# Side-chain swaps in a nanobody against a DUF3820 family protein

Target, a DUF3820 family protein: MHDLSFGLHAECLYFPRLLNDTTAPAMTPETLELLVTREMPFGKYKGRILADLPGPYLNWFAREGFPKGELGGLLALMQEIDHNGLSDLLDPLRAKHGKPKPRH

Starting nanobody, numbered sequentially like the target: QVQLVESGGGLVQAGGTLKLSCAASGSISGIVQMAWYRQAPGKQRELVASILIFGKKKYADSVKGRFTISKDNAENTLYLRMNSLKPEDTAVYYCKALKMYYYTIPSYWGQGTQVTVSS

Modelled complex:
Amino acid sequence: MHDLSFGLHAECLYFPRLLNDTTAPAMTPETLELLVTREMPFGKYKGRILADLPGPYLNWFAREGFPKGELGGLLALMQEIDHNGLSDLLDPLRAKHGKPKPRH
Amino acid sequence: QVQLVESGGGLVQAGGTLKLSCAASGSISGIVQMAWYRQAPGKQRELVASILIFGKKKYADSVKGRFTISKDNAENTLYLRMNSLKPEDTAVYYCKALKMYYYTIPSYWGQGTQVTVSS
């Protein structure tokens, strides 16, 4: 009863270049950098960088399902970062791209 | 797979000093945070100190100014220097690592080392 295998398999079929089964490094600077450079392409927070999406919004995706493809993966990663209290991990990348944390 | 092995615990008098070590081995590429947690009998496990891969450190208020977290990247070893120990610091101390793996951040724990501070 493990629905994750079906989702991962389907994503492999549609995005072979992104899902090259050579294990990508467990962390790459390029992957984290996308969180501070990519913008949400739709919805209530269209235009915000993914790192600025509110926790409750990310949690909604976690409950209802993330979009397929690269965007869904980045949203899932951002939700994991928020969930683990790791937002400060992005600070050097925010500084590099001129994207300071929003205030509360 | 990340293996974490703590050492350096023991019995010490109040006011004393201990240095804990946590040797990390296995697939350690991609660790983004390491931390020390502790659990006293009858209490929930609590964060003591953490260090991000870029060097930013955080401490629990109860240990600020007394404890210092550090990491030796060449040896892949996390340290906790504990000065001015109090009986309230008595606990099992655990090493934790958070590693990025694809779009998830699994955690890994050591088995713990006992610290006992006698009055």

All structures and outcomes here were computed predictions, and none was tested by experiment.

## 1. Phe54→Leu

The binder's Phe54, in the CDR2 loop, rested against target Leu89 and Pro92. The modeled complex suggested that Phe54→Leu loosened binding relative to the starting design. No reliable pose emerged, but leucine may have lacked the broad face that a ring offers proline. The starting design remained the parent sequence, which only a predicted gain would replace.

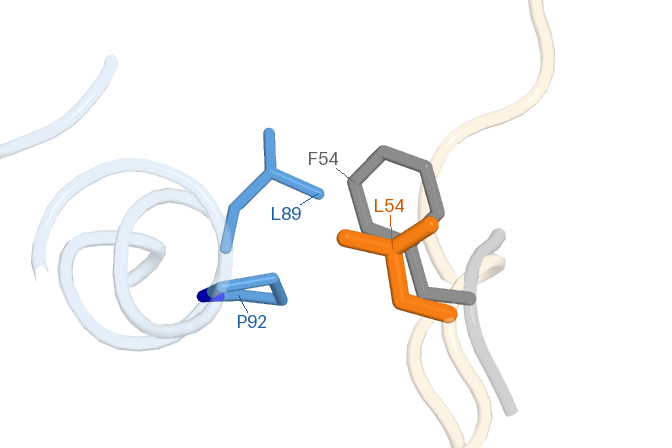
Phe54→Leu beside target Leu89 and Pro92, with the old side chain gray, the new one orange and target residues blue. Here and below, any dashes link polar atoms that lie close in one sampled model; the text counts only contacts that most of the models share.

## 2. Ile53→Tyr

Ile53, also in the binder's CDR2, only grazed target Leu89. With this swap, predicted binding improved, and the mutant became the parent sequence. In a shifted pose, tyrosine packed against target Leu89 and Pro92 and hydrogen-bonded to the Leu89 backbone. Its ring probably covered nonpolar surface while its hydroxyl reached a polar partner.

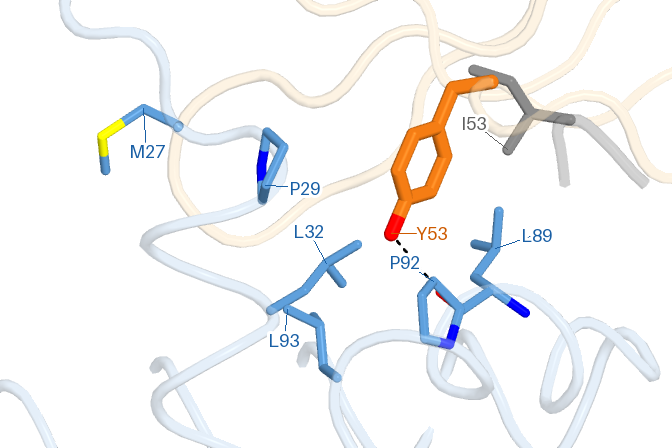
Ile53→Tyr near target Pro29, Leu89 and Pro92.

## 3. Gly30→Leu/Tyr53→Phe/Lys56→Arg/Tyr103→Leu

In the binder, CDR1's Gly30 brushed target Thr28, Tyr53 held its new backbone bond, and Lys56 formed salt bridges with target Asp88 and Asp91. CDR3's Tyr103 lay against target Thr31, Gly73 and Leu74.

This mutant was predicted to grip far worse. Leu30 reached target Leu8 and Met27, and Arg56 kept both bridges. However, Phe53 lost the hydrogen bond and target Pro92, while Leu103 retained only Gly73. Either loss could have contributed.

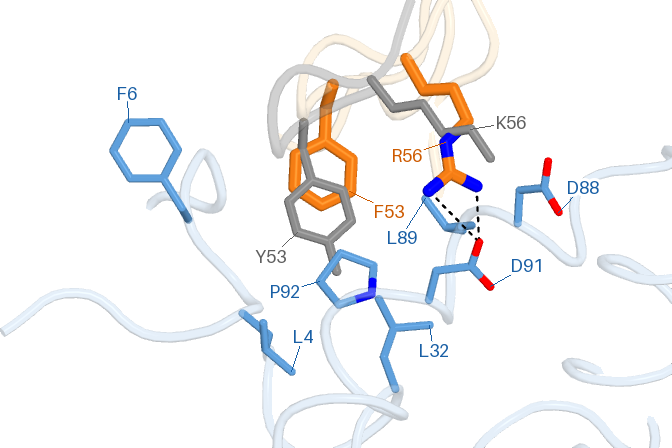
Tyr53→Phe/Lys56→Arg near target Asp88, Leu89, Asp91 and Pro92.

## 4. Thr104→Ser

The binder's Thr104, in CDR3, made only glancing contact with target Leu77 and Glu80. The model suggested that Thr104→Ser greatly loosened binding. The pose moved, yet serine grazed the same residues, so the contacts did not explain the drop.

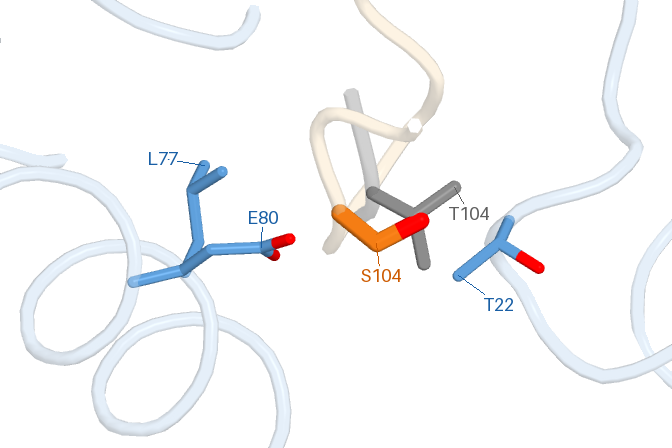
Thr104→Ser beside target Leu77 and Glu80.

## 5. Tyr53→Asp/Leu98→Arg/Tyr101→Asn/Ile105→Leu

Binder Tyr53 engaged target Leu89 and Pro92. In CDR3, Leu98 touched target Leu86, Tyr101 had no steady partner, and Ile105 packed against target Leu77, Glu80 and Ile81, its backbone hydrogen-bonding to Glu80.

Predicted binding suffered badly. Arg98 gained a salt bridge to target Glu80 and a hydrogen bond to Asn84, but Asp53 hardly reached Leu89, and Leu105 lost the backbone bond. The new polar contacts apparently could not offset the combined losses.

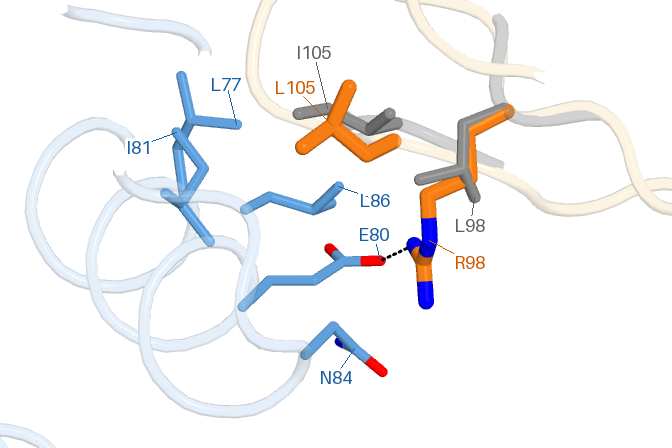
Leu98→Arg/Ile105→Leu near target Glu80, Asn84 and Leu86, with the old binder overlaid on the new pose.

## 6. Tyr53→Leu

Binder Tyr53 both packed and hydrogen-bonded at target Leu89. With Tyr53→Leu, the modeled binder gripped worse. Leucine merely skimmed target Leu32 and Leu89, suggesting that hydrophobicity could not substitute for tyrosine's reach and hydroxyl.

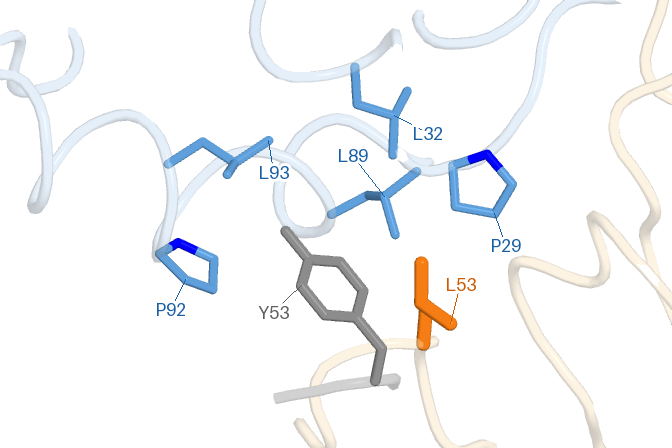
Tyr53→Leu near target Leu32, Leu89 and Pro92.

## 7. Tyr102→Phe

Tyr102, in the binder's CDR3, lightly touched target Met27 and Thr31. The modeled complex suggested that Tyr102→Phe left binding about the same, so the parent sequence stayed. Phenylalanine settled against target Ala24, and the missing hydroxyl seemed dispensable.

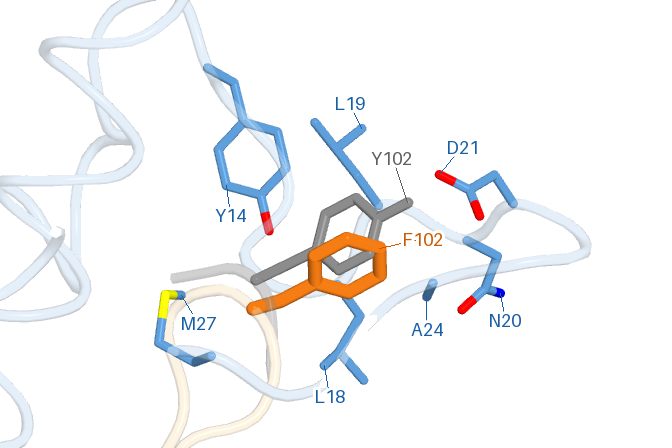
Tyr102→Phe near target Ala24 and Met27.

## 8. Gln33→Gly/Leu52→Tyr/Tyr101→Lys/Thr104→Ser

Binder Gln33, in CDR1, grazed target Leu86, and CDR2's Leu52 leaned on target Asp88. Tyr101 had no lasting contact, and Thr104 brushed target Leu77 and Glu80.

Predicted binding fell sharply, leaving no dependable pose to interpret. Thr104→Ser had already been costly alone in this parent sequence, but the other swaps could also have mattered.

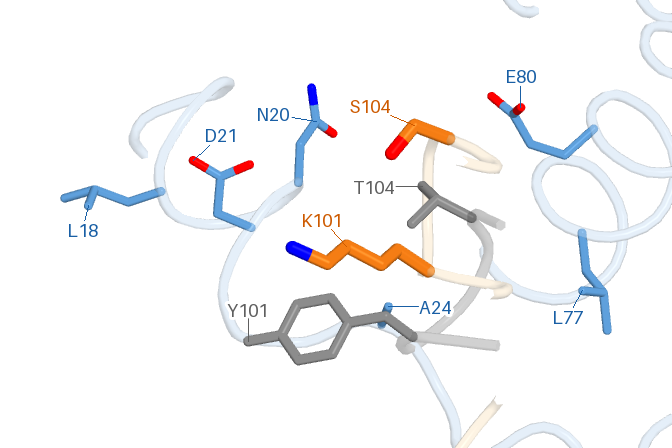
Tyr101→Lys/Thr104→Ser near target Asn20, Asp21, Leu77 and Glu80.

## 9. Tyr103→Leu

Binder Tyr103 spanned target Thr31, Gly73 and Leu74. With Tyr103→Leu alone, the predicted grip was far weaker. Leucine kept target Gly73 and picked up Leu77 but lost the other two. Glycine leaves a flat spot on a helix, which a ring probably covered better than a branched chain.

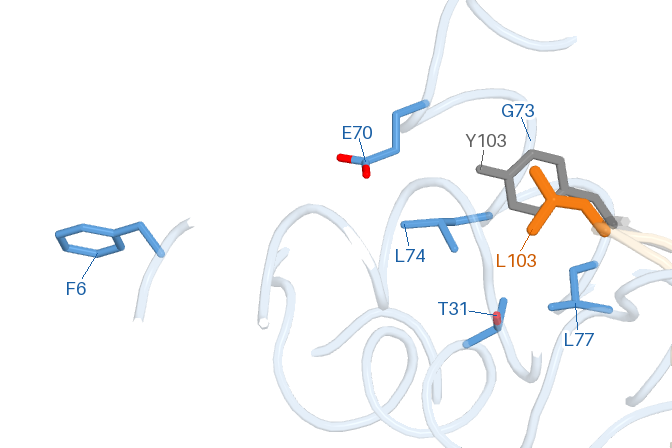
Tyr103→Leu near target Thr31, Gly73, Leu74 and Leu77.

## 10. Phe54→Tyr

In the parent sequence, Phe54 packed against target Pro92. The model suggested that Phe54→Tyr tightened binding, and the swap was carried forward. Tyrosine contacted target Leu89 as well as Pro92 and hydrogen-bonded to the Asp88 backbone. It likely helped by adding a polar anchor while preserving the ring.

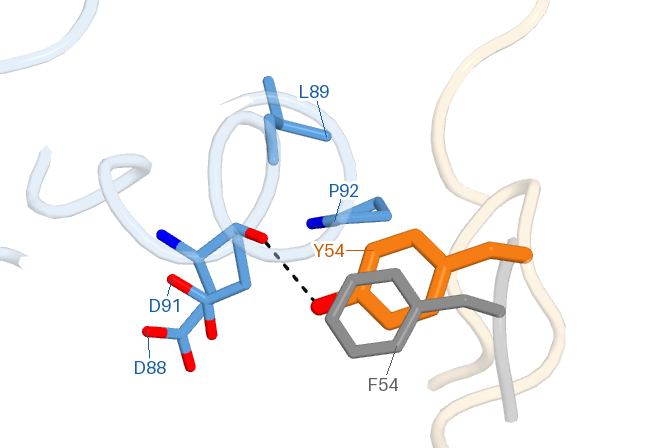
Phe54→Tyr beside target Asp88, Leu89 and Pro92.

## 11. Ile28→Leu/Gly30→Ala/Tyr102→Leu/Tyr103→Lys

Binder Ile28, in CDR1, had no steady partner, Gly30 grazed target Thr28, and Tyr102 grazed target Met27 and Thr31. Tyr103 covered target Thr31, Gly73 and Leu74.

Computed binding suffered heavily. Ala30 and Leu102 both met target Met27, but Lys103 abandoned tyrosine's patch for target Ala76. Losing that ring was a plausible cause, though not isolated here.

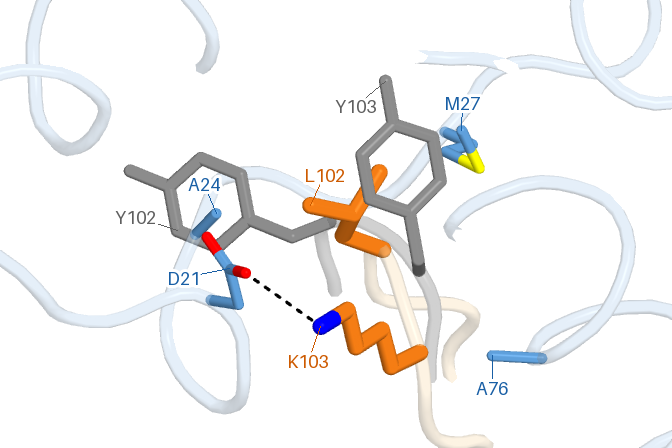
Tyr102→Leu/Tyr103→Lys near target Met27 and Ala76, with the old binder overlaid on the new pose.

## 12. Gly30→Ser/Met100→Leu/Tyr102→Gly/Thr104→Ser

Binder Met100, in CDR3, packed against target Thr31, Leu32 and Leu77. Gly30, Tyr102 and Thr104 only skimmed the target.

This mutant was predicted to grip better and became the parent sequence, with all four swaps. In the shifted pose, Leu100 kept target Leu32 and Leu77, Ser30 had no steady contact, and Gly102 and Ser104 touched only lightly. The contacts did not account for the gain. Glycine may have let the loop settle differently, but no single swap could be credited.

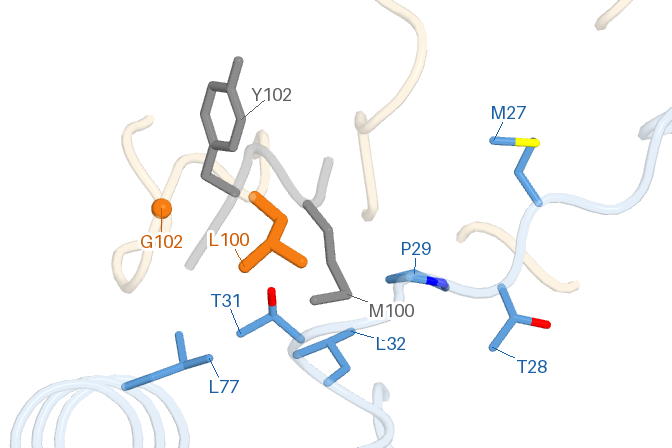
Met100→Leu/Tyr102→Gly near target Thr31, Leu32 and Leu77.

## 13. Tyr53→Ile

Binder Tyr53 now lay against target Pro29 and Leu89, still bonded to the Leu89 backbone. The modeled complex suggested that restoring isoleucine greatly loosened binding. The pose changed and Ile53 met target Phe15 instead, consistent with tyrosine having anchored CDR2.

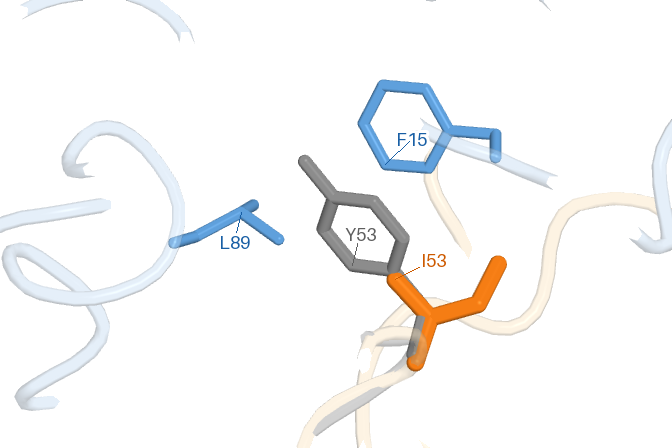
Tyr53→Ile near target Phe15 and Leu89, with the old binder overlaid on the new pose.

## 14. Ser30→Gly/Val32→Leu/Tyr53→Ile/Pro106→Leu

Binder Ser30 and CDR3's Pro106 had no stable contacts. CDR1's Val32 touched target Leu89, and Tyr53 engaged target Pro29 and Leu89.

Predicted binding dropped steeply. Leu32 of the binder preserved valine's contact, but Ile53 scarcely reached target Leu89. Given its effect alone, Tyr53→Ile was the likeliest cause.

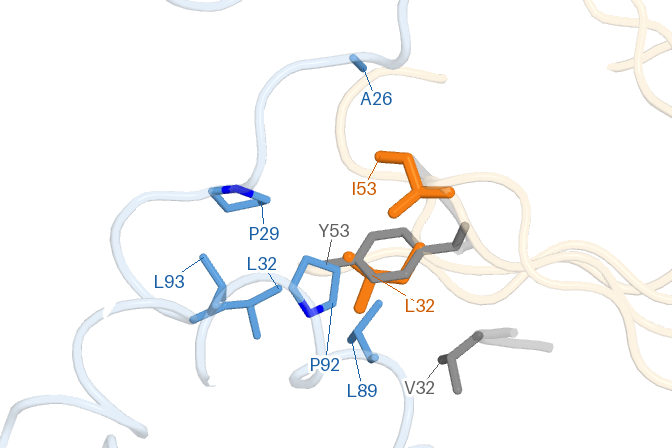
Val32→Leu/Tyr53→Ile near target Pro29 and Leu89.

## 15. Ile105→Ala

Binder Ile105 packed against target Leu77 and Ile81, with a backbone hydrogen bond to Glu80. With Ile105→Ala, the modeled grip was worse. Alanine only brushed target Leu77 and Glu80, while binder Leu98 and Leu100 lost target Leu86 and Leu77, respectively. Isoleucine's bulk probably helped seat the whole loop.

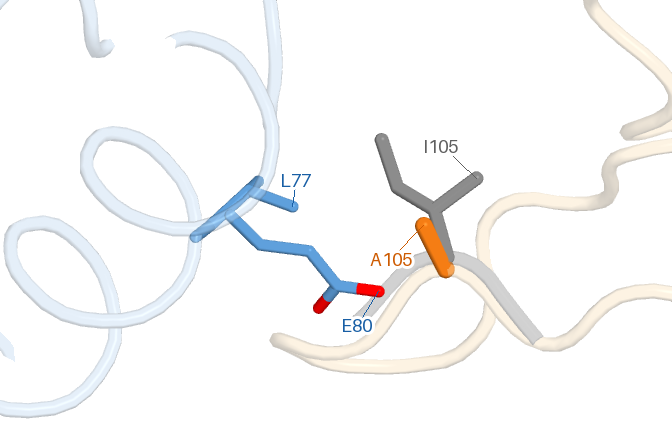
Ile105→Ala near target Leu77 and Glu80, with the old binder overlaid on the new pose.

## 16. Tyr103→Phe

Binder Tyr103 still covered target Thr31, Gly73 and Leu74. The model suggested that Tyr103→Phe left binding essentially unchanged, and tyrosine was retained. Phenylalanine kept all three contacts and added target Glu70, implying that the ring mattered more than the hydroxyl.

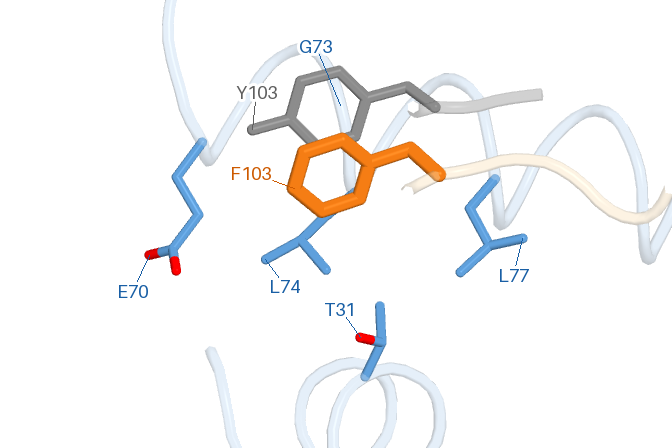
Tyr103→Phe near target Thr31, Glu70, Gly73 and Leu74.

## 17. Leu52→Val/Tyr54→Val/Leu100→Ile/Tyr103→Ile

Binder Leu52 touched target Asp88, and Tyr54 engaged target Asp88, Leu89 and Pro92. Leu100 met target Leu32 and Leu77, while Tyr103 covered the patch around target Gly73.

Predicted binding suffered severely, and no trustworthy pose formed. All four replacements branch close to the backbone, and two removed rings that earlier mutants had favored, so several swaps may have shared the blame.

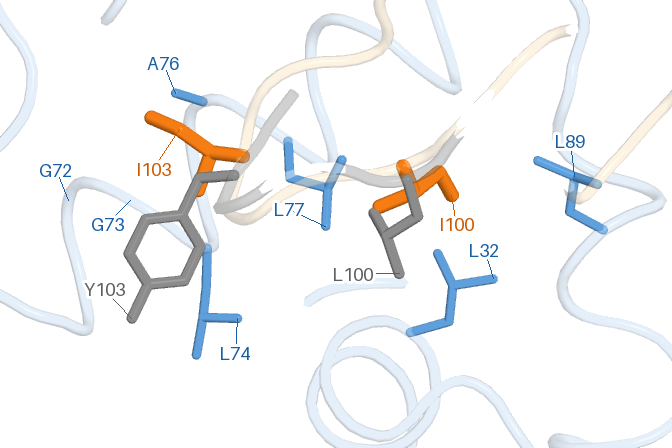
Leu100→Ile/Tyr103→Ile near target Leu32, Gly73 and Leu77, with the mutant overlaid on the earlier pose.

## 18. Ser104→Thr

Binder Ser104 grazed target Leu77 and Glu80. With Ser104→Thr, the predicted grip was about the same, and serine stayed. Threonine made the same light contacts. Since the opposite swap had been very costly in an earlier parent sequence, this position's effect apparently depended on its surroundings.

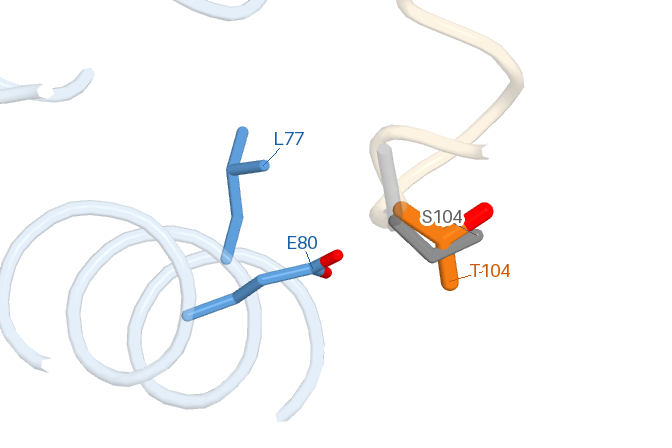
Ser104→Thr beside target Leu77 and Glu80.

## 19. Ile105→Lys

Binder Ile105 sat against target Leu77 and Ile81, its backbone bonded to Glu80. The modeled complex suggested that Ile105→Lys greatly loosened binding. Lysine traded those contacts for a hydrogen bond to target Asn84, and binder Tyr103 slid off target Thr31 and Leu74. A charged tip probably suited this hydrophobic site poorly, despite the acidic residue nearby.

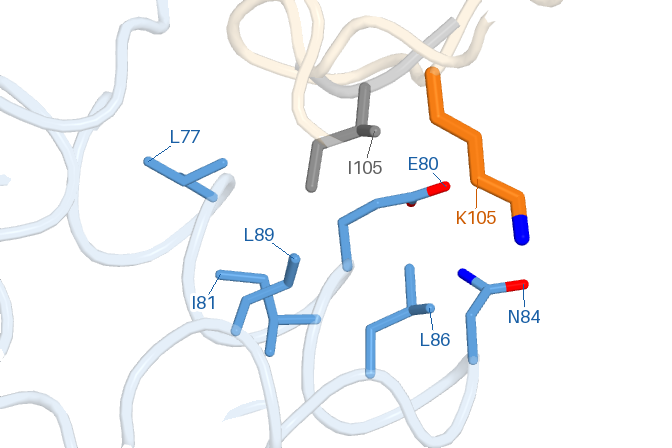
Ile105→Lys near target Leu77, Glu80, Ile81 and Asn84.

## What the predictions favored

Mutant 12 was the best design, with a confidently modeled interface and far better predicted binding than the start. It carried Gly30→Ser/Ile53→Tyr/Phe54→Tyr/Met100→Leu/Tyr102→Gly/Thr104→Ser.

Final sequence: QVQLVESGGGLVQAGGTLKLSCAASGSISSIVQMAWYRQAPGKQRELVASILYYGKKKYADSVKGRFTISKDNAENTLYLRMNSLKPEDTAVYYCKALKLYGYSIPSYWGQGTQVTVSS

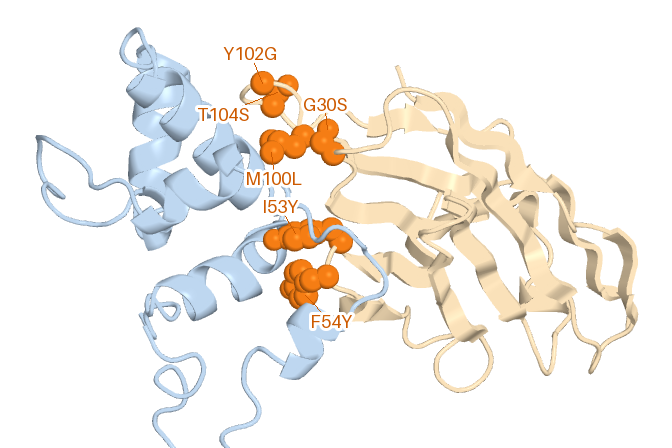
The final complex, with the target pale blue, the binder pale orange and the changed side chains as orange spheres.

In CDR2, the predictions favored tyrosines at binder positions 53 and 54, packing around target Pro29, Leu89 and Pro92 and hydrogen-bonding to the backbone of Leu89 and Asp88. Binder Lys56 and Lys58 formed salt bridges with target Asp88, though their value was never isolated.

In CDR3, they favored an aromatic ring at 103 over target Thr31, Gly73 and Leu74, and a bulky hydrophobic residue, isoleucine, at 105 against target Leu77 and Ile81. Binder Leu98 and Leu100 extended this nonpolar surface, while position 102 needed no ring in the final design.

The swaps to avoid were those that put aliphatic side chains at 53, 54 or 103, shrank or charged position 105, or gave up this packing for new polar contacts elsewhere.